Engineer: A histidine on one of the target's helices meets both the heavy and light chains of our antibody Fv. The target is the Phage-Barnase-EndoU-ColicinE5/D-RelE like nuclease 3 domain-containing protein from Bacillales.

Its sequence is: MQEKHSSSTTSVYIFDTKDPYGKRVFLEKSRFEEHILDHHPEMQGNEHAMKETVENPHLIIQSKQNPNRWLYVGKSDMATYPLLNIKTVVDHTSTEYGYVVTGLFQKKINAEKEGTVIYERTSKDSLR

The starting Fv is: VH: QITLKESGPTLVKPTQTLTLTCTVSGFSLSDDIVHWIRQPPGKALEWLGVISVLGDKKYNAAFMSRLTITKDNSKNQVVLTMNNMDPVDTATYYCAREDEETFTLDYWGQGTLVTVSS VL: DIQMTQSPSSLSASVGDRVTITCKASQDIRPFLAWYQQKPGKAPKLLIYDAAVRQTGVPDRFSGSGYGTDFTFTISSLQPEDIATYFCQQVYKTSATFGQGTKLEIK

Structure prediction before any mutation:
Amino acid sequence: MQEKHSSSTTSVYIFDTKDPYGKRVFLEKSRFEEHILDHHPEMQGNEHAMKETVENPHLIIQSKQNPNRWLYVGKSDMATYPLLNIKTVVDHTSTEYGYVVTGLFQKKINAEKEGTVIYERTSKDSLR
Amino acid sequence: QITLKESGPTLVKPTQTLTLTCTVSGFSLSDDIVHWIRQPPGKALEWLGVISVLGDKKYNAAFMSRLTITKDNSKNQVVLTMNNMDPVDTATYYCAREDEETFTLDYWGQGTLVTVSS
Amino acid sequence: DIQMTQSPSSLSASVGDRVTITCKASQDIRPFLAWYQQKPGKAPKLLIYDAAVRQTGVPDRFSGSGYGTDFTFTISSLQPEDIATYFCQQVYKTSATFGQGTKLEIK
Repeated sequence: MQEKHSSSTTSVYIFDTKDPYGKRVFLEKSRFEEHILDHHPEMQGNEHAMKETVENPHLIIQSKQNPNRWLYVGKSDMATYPLLNIKTVVDHTSTEYGYVVTGLFQKKINAEKEGTVIYERTSKDSLR
Repeated sequence: QITLKESGPTLVKPTQTLTLTCTVSGFSLSDDIVHWIRQPPGKALEWLGVISVLGDKKYNAAFMSRLTITKDNSKNQVVLTMNNMDPVDTATYYCAREDEETFTLDYWGQGTLVTVSS
Repeated sequence: DIQMTQSPSSLSASVGDRVTITCKASQDIRPFLAWYQQKPGKAPKLLIYDAAVRQTGVPDRFSGSGYGTDFTFTISSLQPEDIATYFCQQVYKTSATFGQGTKLEIK
């Protein structure tokens, strides 16, 4: 898949893609390497799995704590821990795009505690 | 209800090893990161170290030769071990949870004062 | 390590005054800065995250601003219950570092 290039100076993207609503979502290389891996070293090597959870999530939850942030939740067979959920936190303060804030593995998702479900895949696979 | 509670000795002698246990409830150590922080009486907070959800550790360089942080997810415990205690290590020791969305320390234990004296 | 330089170290003000505290980071931390309130004998309490967003339940008189290296915390109208020490913290790296704190007293 060919990555879309931005005309922005200094920006290098791990991915620049679209979610199920067609919204642009990108992950900057500096964000991943300097911030995400520092907090969640387990995400090393899981960039593609994060991209998958943005493109084809099982759930999207609008965060109760910060309503401009959406939690993209799903499992990926290509992930290091395919039985765990990947939660990719995306900031949608801009109406034009979302940027990835962080990503992590999480065994159990309590959607009601996290916020409001705004997207659910029709799959019968339950999140655990 | 998210809680963290520090436990262990409140008095140690110089050169002894301090072991403190943080017991957590209301969240899983397989999902959230826990930090250790201390505060000498009347002084600033000092970050000691952190253990990630999968067990990776980072320590403050000033203390790293003396620190070990471990955890047991099944017991809901994060353990701080600090060797070769000195009177300057007298402080209140806190454990705190890092929030996954904001990276802030949103829940803190009440802290435990550890006094190091002969 | 990211150094956080907080000023002033102490501050005395009257009820109703506008209070301003600053933090400077030794490198670009984007908006990843938190502000905490700590009352004597208690653990710190989170007030502001992402430099400017109030935590749930925090009164409107508390606000923050900044991006990059320079950050400001403001109490718009000081109340008696705001006597505390205030700390900034960078949350860009897990090797969290704190400002030295600002003791706030009421005249």

How does the antibody sit around that histidine?

Analyst: That is target H39, with each chain numbered sequentially. It hydrogen-bonds to heavy E98 and the backbone of light CDR-L3, while heavy F103 lies against it and target H35. Nearby, target D38 pairs with heavy K58. Every structure and effect on binding here comes from computational prediction, with nothing measured.

Engineer: Each round makes a substitution in the parent sequence, the best design so far. What does heavy V53E in CDR-H2 do?

Analyst: It is predicted to weaken binding. The valine only grazes target E42, and the variant has no reliable pose. Placing another carboxylate beside E42 plausibly causes repulsion, so valine stays.

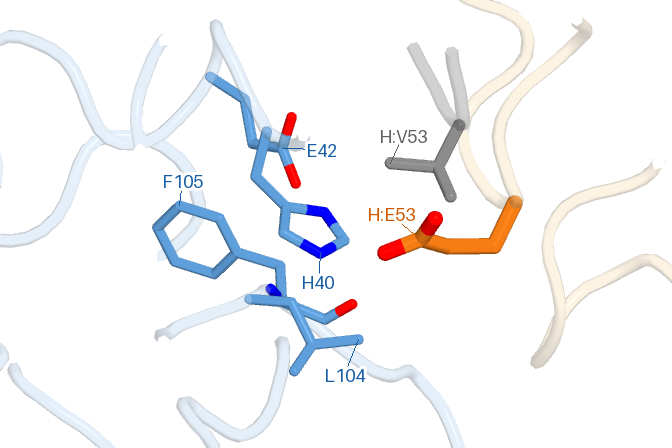
Heavy V53E is shown with the old side chain in gray, the new one in orange, and target H40, E42, L104 and F105 in blue. Throughout, dashed lines are the polar contacts of just the one model drawn; the description keeps to bonds found in a majority of the models.

Engineer: What about light T94Y in CDR-L3?

Analyst: It underperforms in silico and is dropped. The threonine hydrogen-bonds to both the side chain and backbone of target D38 and rests against D38 and H39. The tyrosine variant cannot be placed with confidence. It still has a hydroxyl, but the ring probably carries it too far out to serve D38.

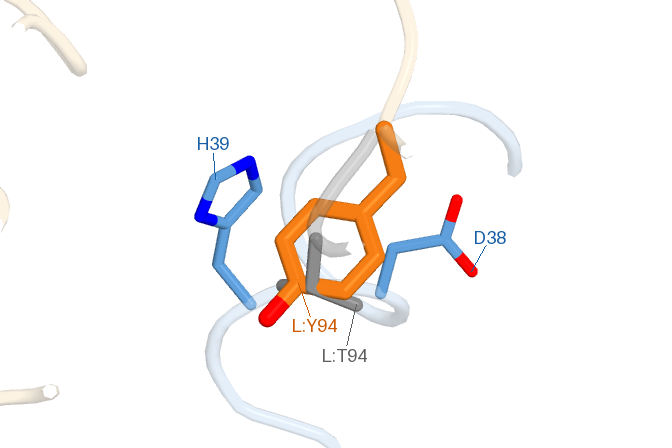
Light T94Y is shown with target D38 and H39.

Engineer: And heavy D56V in CDR-H2?

Analyst: Predicted binding is essentially unchanged, so aspartate remains. Either residue lies against target P41, suggesting that this contact needs no charge. Light Y92 loses its backbone hydrogen bond to target H39, and light T94 its contact with H39, at no evident net cost.

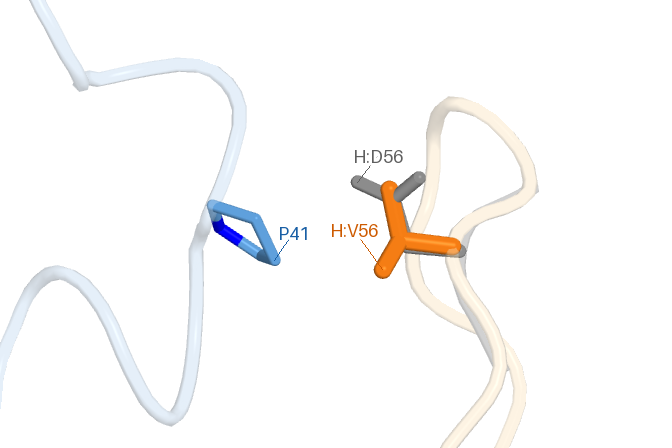
Heavy D56V appears beside target P41.

Engineer: How does heavy E101I fare in CDR-H3?

Analyst: It is a predicted loss and is set aside. The glutamate hydrogen-bonds to target S63 and, through its backbone, to target R69, though it sits near the like charge of target E114. No dependable pose emerges for isoleucine. I infer that losing the polar side chain costs more than relieving the repulsion returns.

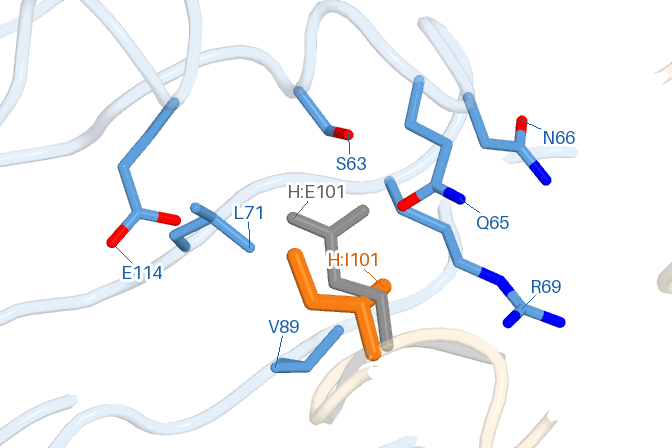
Heavy E101I is shown among target S63, R69, V89, E114 and their neighbours.

Engineer: What happens with light D50T in CDR-L2?

Analyst: It is predicted to diminish binding, so aspartate stays. Light D50 forms a salt bridge with target R69. The variant's binding mode is uncertain, but a neutral threonine cannot supply that charge pairing, which likely explains the loss.

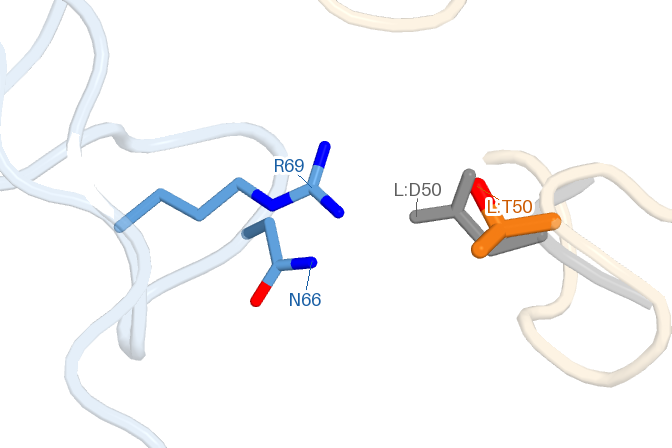
Light D50T is laid onto the earlier design's pose, with target N66 and R69.

Engineer: What does heavy E101M give?

Analyst: It is inferior by the score, and glutamate is retained. Methionine is unbranched and closer to glutamate in length, yet it too yields no trustworthy pose. Both nonpolar replacements give up the side-chain bond to target S63, which points to polarity more than shape.

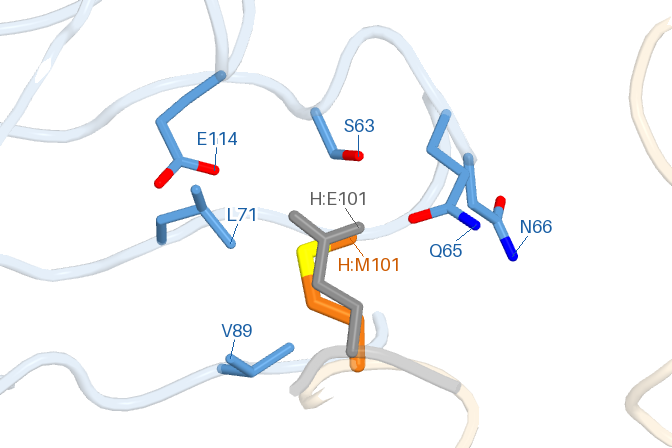
Heavy E101M is shown with target residues including S63, L71, V89 and E114.

Engineer: And light Y92F in CDR-L3?

Analyst: It is predicted to strengthen binding and enters the parent sequence. The ring still lies against target H35, and the backbone still bonds to target H35 and H39. The hydrogen bond and packing with target E34 disappear, as does light T94's packing against target D38. The hydroxyl seems dispensable, though these contacts do not explain the gain.

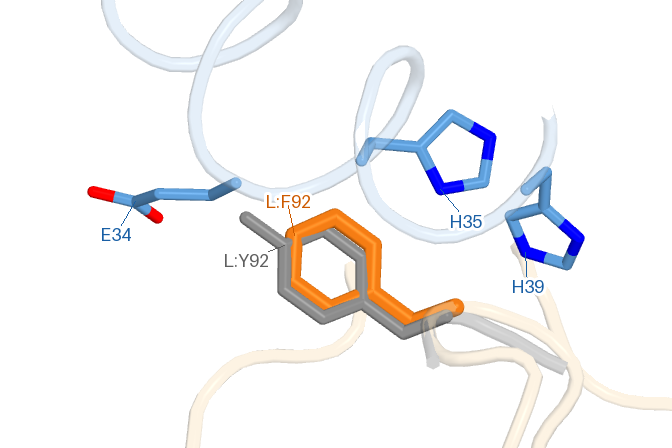
Light Y92F is shown with target E34, H35 and H39.

Engineer: Next door is light V91E. How does that compare?

Analyst: It underperforms the new parent sequence in silico and is discarded. The valine reaches target H39 through a backbone hydrogen bond, and the variant has no convincing pose. Glutamate has the same backbone, so its side chain may disturb how the loop sits.

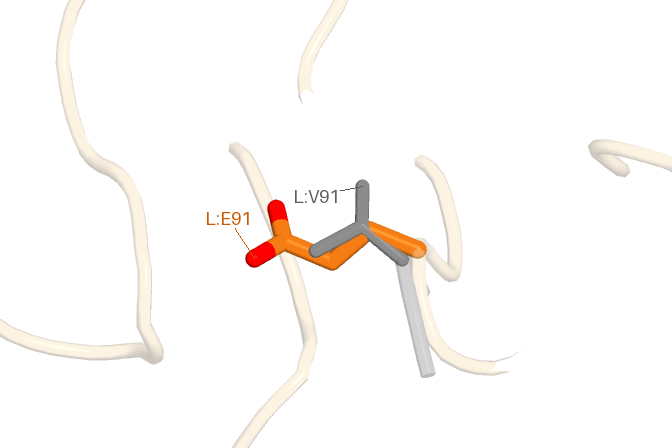
Light V91E is shown with no target residue close enough to be drawn.

Engineer: What about light T94L?

Analyst: That brings a large predicted loss, so threonine stays. In the parent sequence it hydrogen-bonds to target D38 and touches target H39, whereas the variant's placement is unresolved. Leucine adds bulk and removes the hydroxyl, probably a poor combination so close to a carboxylate.

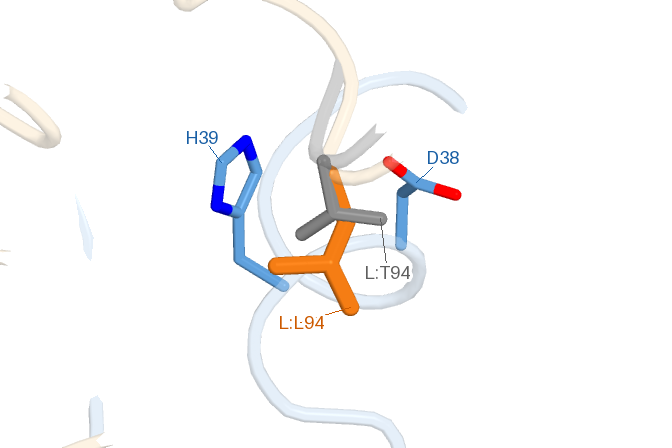
Light T94L appears with target D38 and H39.

Engineer: How does heavy T102I do in CDR-H3?

Analyst: It is predicted to weaken binding and is not kept. Threonine just brushes target Q65, while isoleucine makes fuller contact, and light T94 regains a bond to the backbone of target D38. However, heavy E101 loses its backbone bond to target R69. The larger side chain may shift the loop at its neighbour's expense.

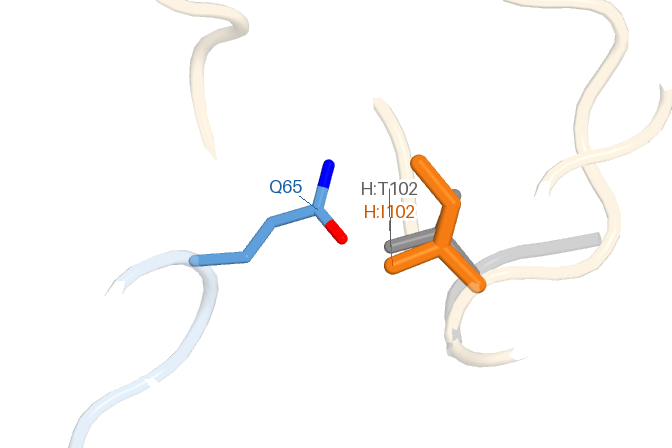
Heavy T102I is shown beside target Q65.

Engineer: And light V91Q?

Analyst: It is far inferior by the score, so valine remains. With no credible pose, I cannot say whether the backbone bond to target H39 survives. Glutamine is neutral, so charge alone cannot explain both losses here. A compact nonpolar side chain may be what holds this backbone in place.

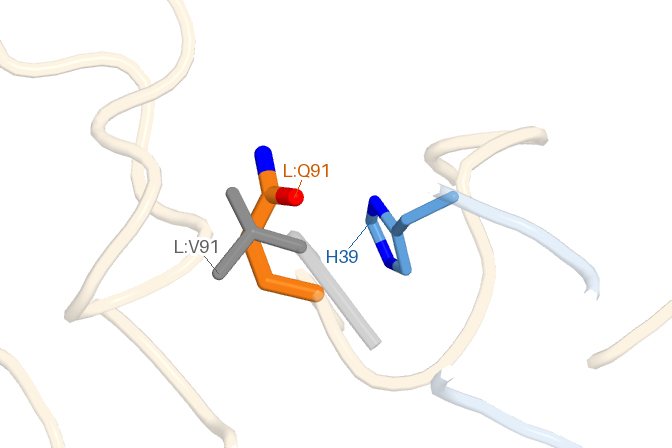
Light V91Q is shown with target H39.

Engineer: What comes of heavy T102Y?

Analyst: A predicted loss, which leaves the parent sequence as it is. The threonine's glancing contact with target Q65 gives way to an uncertain arrangement. Taken with isoleucine, this suggests that the position has little tolerance for bulk.

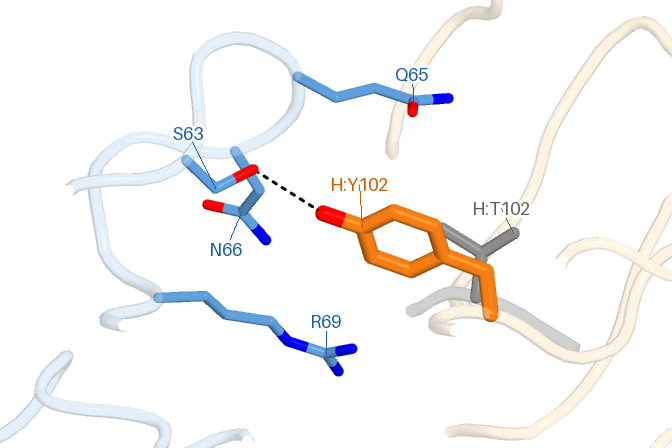
Heavy T102Y appears among target S63, Q65, N66 and R69.

Engineer: What does light F32L do in CDR-L1?

Analyst: It is predicted to boost binding greatly and is carried forward. Phenylalanine lies against target R31 and H35, while leucine keeps only H35. Elsewhere, light R30 gains a salt bridge with target E28, and heavy E101 settles against target V89. The smaller side chain may let the surfaces seat better while still covering the histidine.

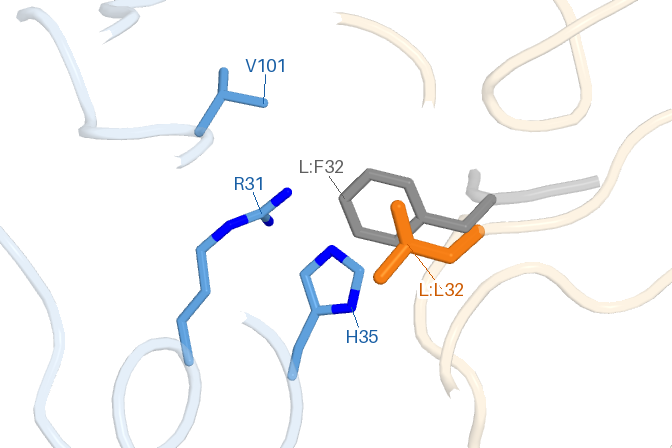
Light F32L is shown with target R31, H35 and V101.

Engineer: How about light F92S?

Analyst: It underperforms in silico, so phenylalanine stays. In the current parent sequence, the ring rests against target E34 and H35. Serine preserves the backbone bonds to target H35 and H39 but loses that packing, and heavy E101 comes near the like charge of target E114. The ring apparently contributes something the backbone cannot replace.

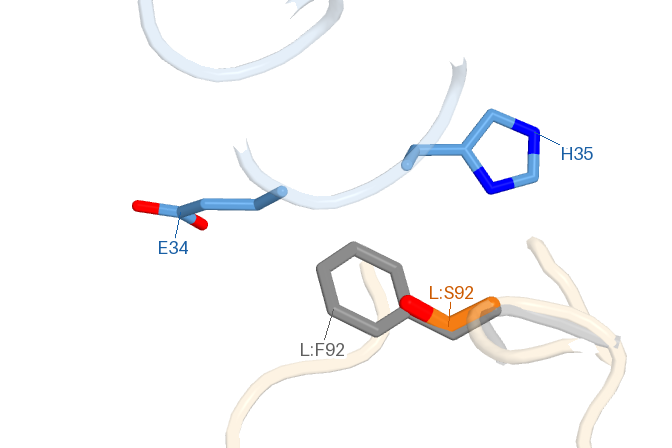
Light F92S is shown with target E34 and H35.

Engineer: And heavy L54F in CDR-H2?

Analyst: It is about level by the score, and leucine is retained. Both residues contact target E42 and Y81, and phenylalanine also reaches target L84 and F105. Light R30 picks up target E3, while light Y49 loses a hydrogen bond to target N66. These changes may offset one another, so a broader contact need not mean a predicted gain.

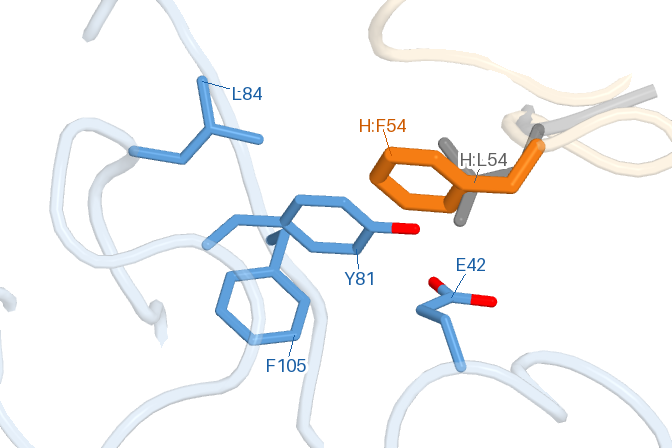
Heavy L54F appears with target E42, Y81, L84 and F105.

Engineer: What happens with light T94S?

Analyst: It outperforms the parent sequence in silico and is adopted. Serine keeps threonine's hydrogen bonds to target D38 and its contact with target H39, and restores the bond to the D38 backbone. Dropping the methyl group may let the hydroxyl orient better, which fits the losses with bulky tyrosine and leucine.

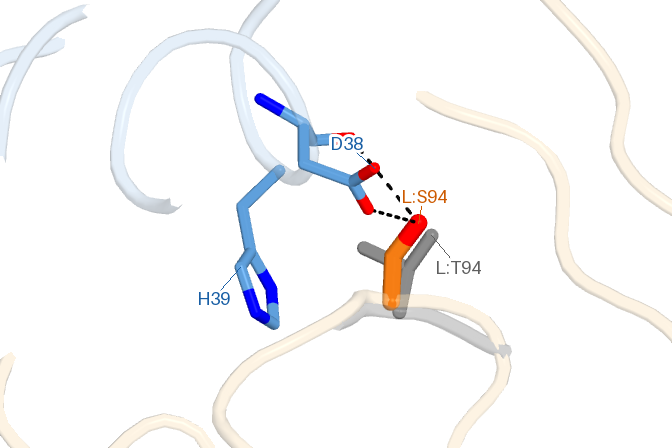
Light T94S is shown beside target D38 and H39.

Engineer: What about light K93R in CDR-L3?

Analyst: There is no appreciable predicted change, so lysine stays. Either residue hydrogen-bonds to the backbone of target E34, lies along target D38 and forms a salt bridge with it. A long, positively charged side chain seems to serve in either form.

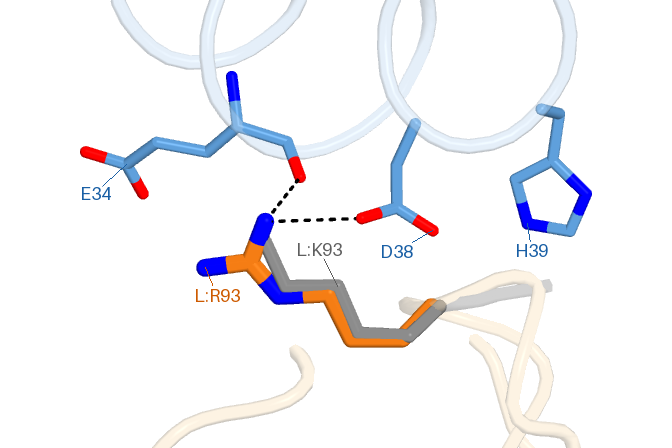
Light K93R is shown with target E34, D38 and H39.

Engineer: Which design comes out best overall?

Analyst: The one carrying light Y92F, F32L and T94S, with the heavy chain unchanged. It is far superior to the start by the score, and its interface is predicted with confidence.

Its sequence is: VH: QITLKESGPTLVKPTQTLTLTCTVSGFSLSDDIVHWIRQPPGKALEWLGVISVLGDKKYNAAFMSRLTITKDNSKNQVVLTMNNMDPVDTATYYCAREDEETFTLDYWGQGTLVTVSS VL: DIQMTQSPSSLSASVGDRVTITCKASQDIRPLLAWYQQKPGKAPKLLIYDAAVRQTGVPDRFSGSGYGTDFTFTISSLQPEDIATYFCQQVFKSSATFGQGTKLEIK

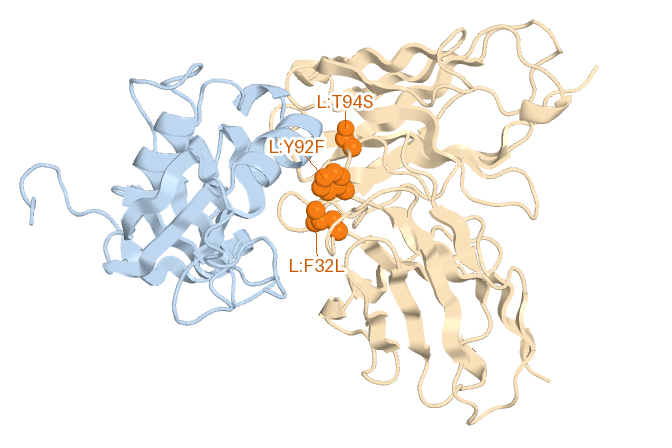
The whole final complex is shown with the target in pale blue, the binder in pale orange, and side chains that differ from the start as orange spheres.

Engineer: So what does this target want from a binder?

Analyst: The predictions favor CDR-L3 fitted closely against target E34, H35, D38 and H39, with much of the hydrogen bonding done by the loop's backbone. On the light chain, that means compact valine at 91, a plain aromatic ring at 92, lysine or arginine at 93, and a small hydroxyl side chain at 94, with leucine preferred to phenylalanine at 32.

Around that core, they favor keeping light D50 opposite target R69 and heavy E101 at target S63. Heavy E98 and F103 at the target histidines, and heavy E100 at target K87, persist in the modelled interface, though no round tests them. Heavy 54 and 56 appear more forgiving.

The predictions argue against bulk at light 94 or heavy 102, long polar residues at light 91, nonpolar replacements at heavy 101, and an acid at heavy 53 beside target E42.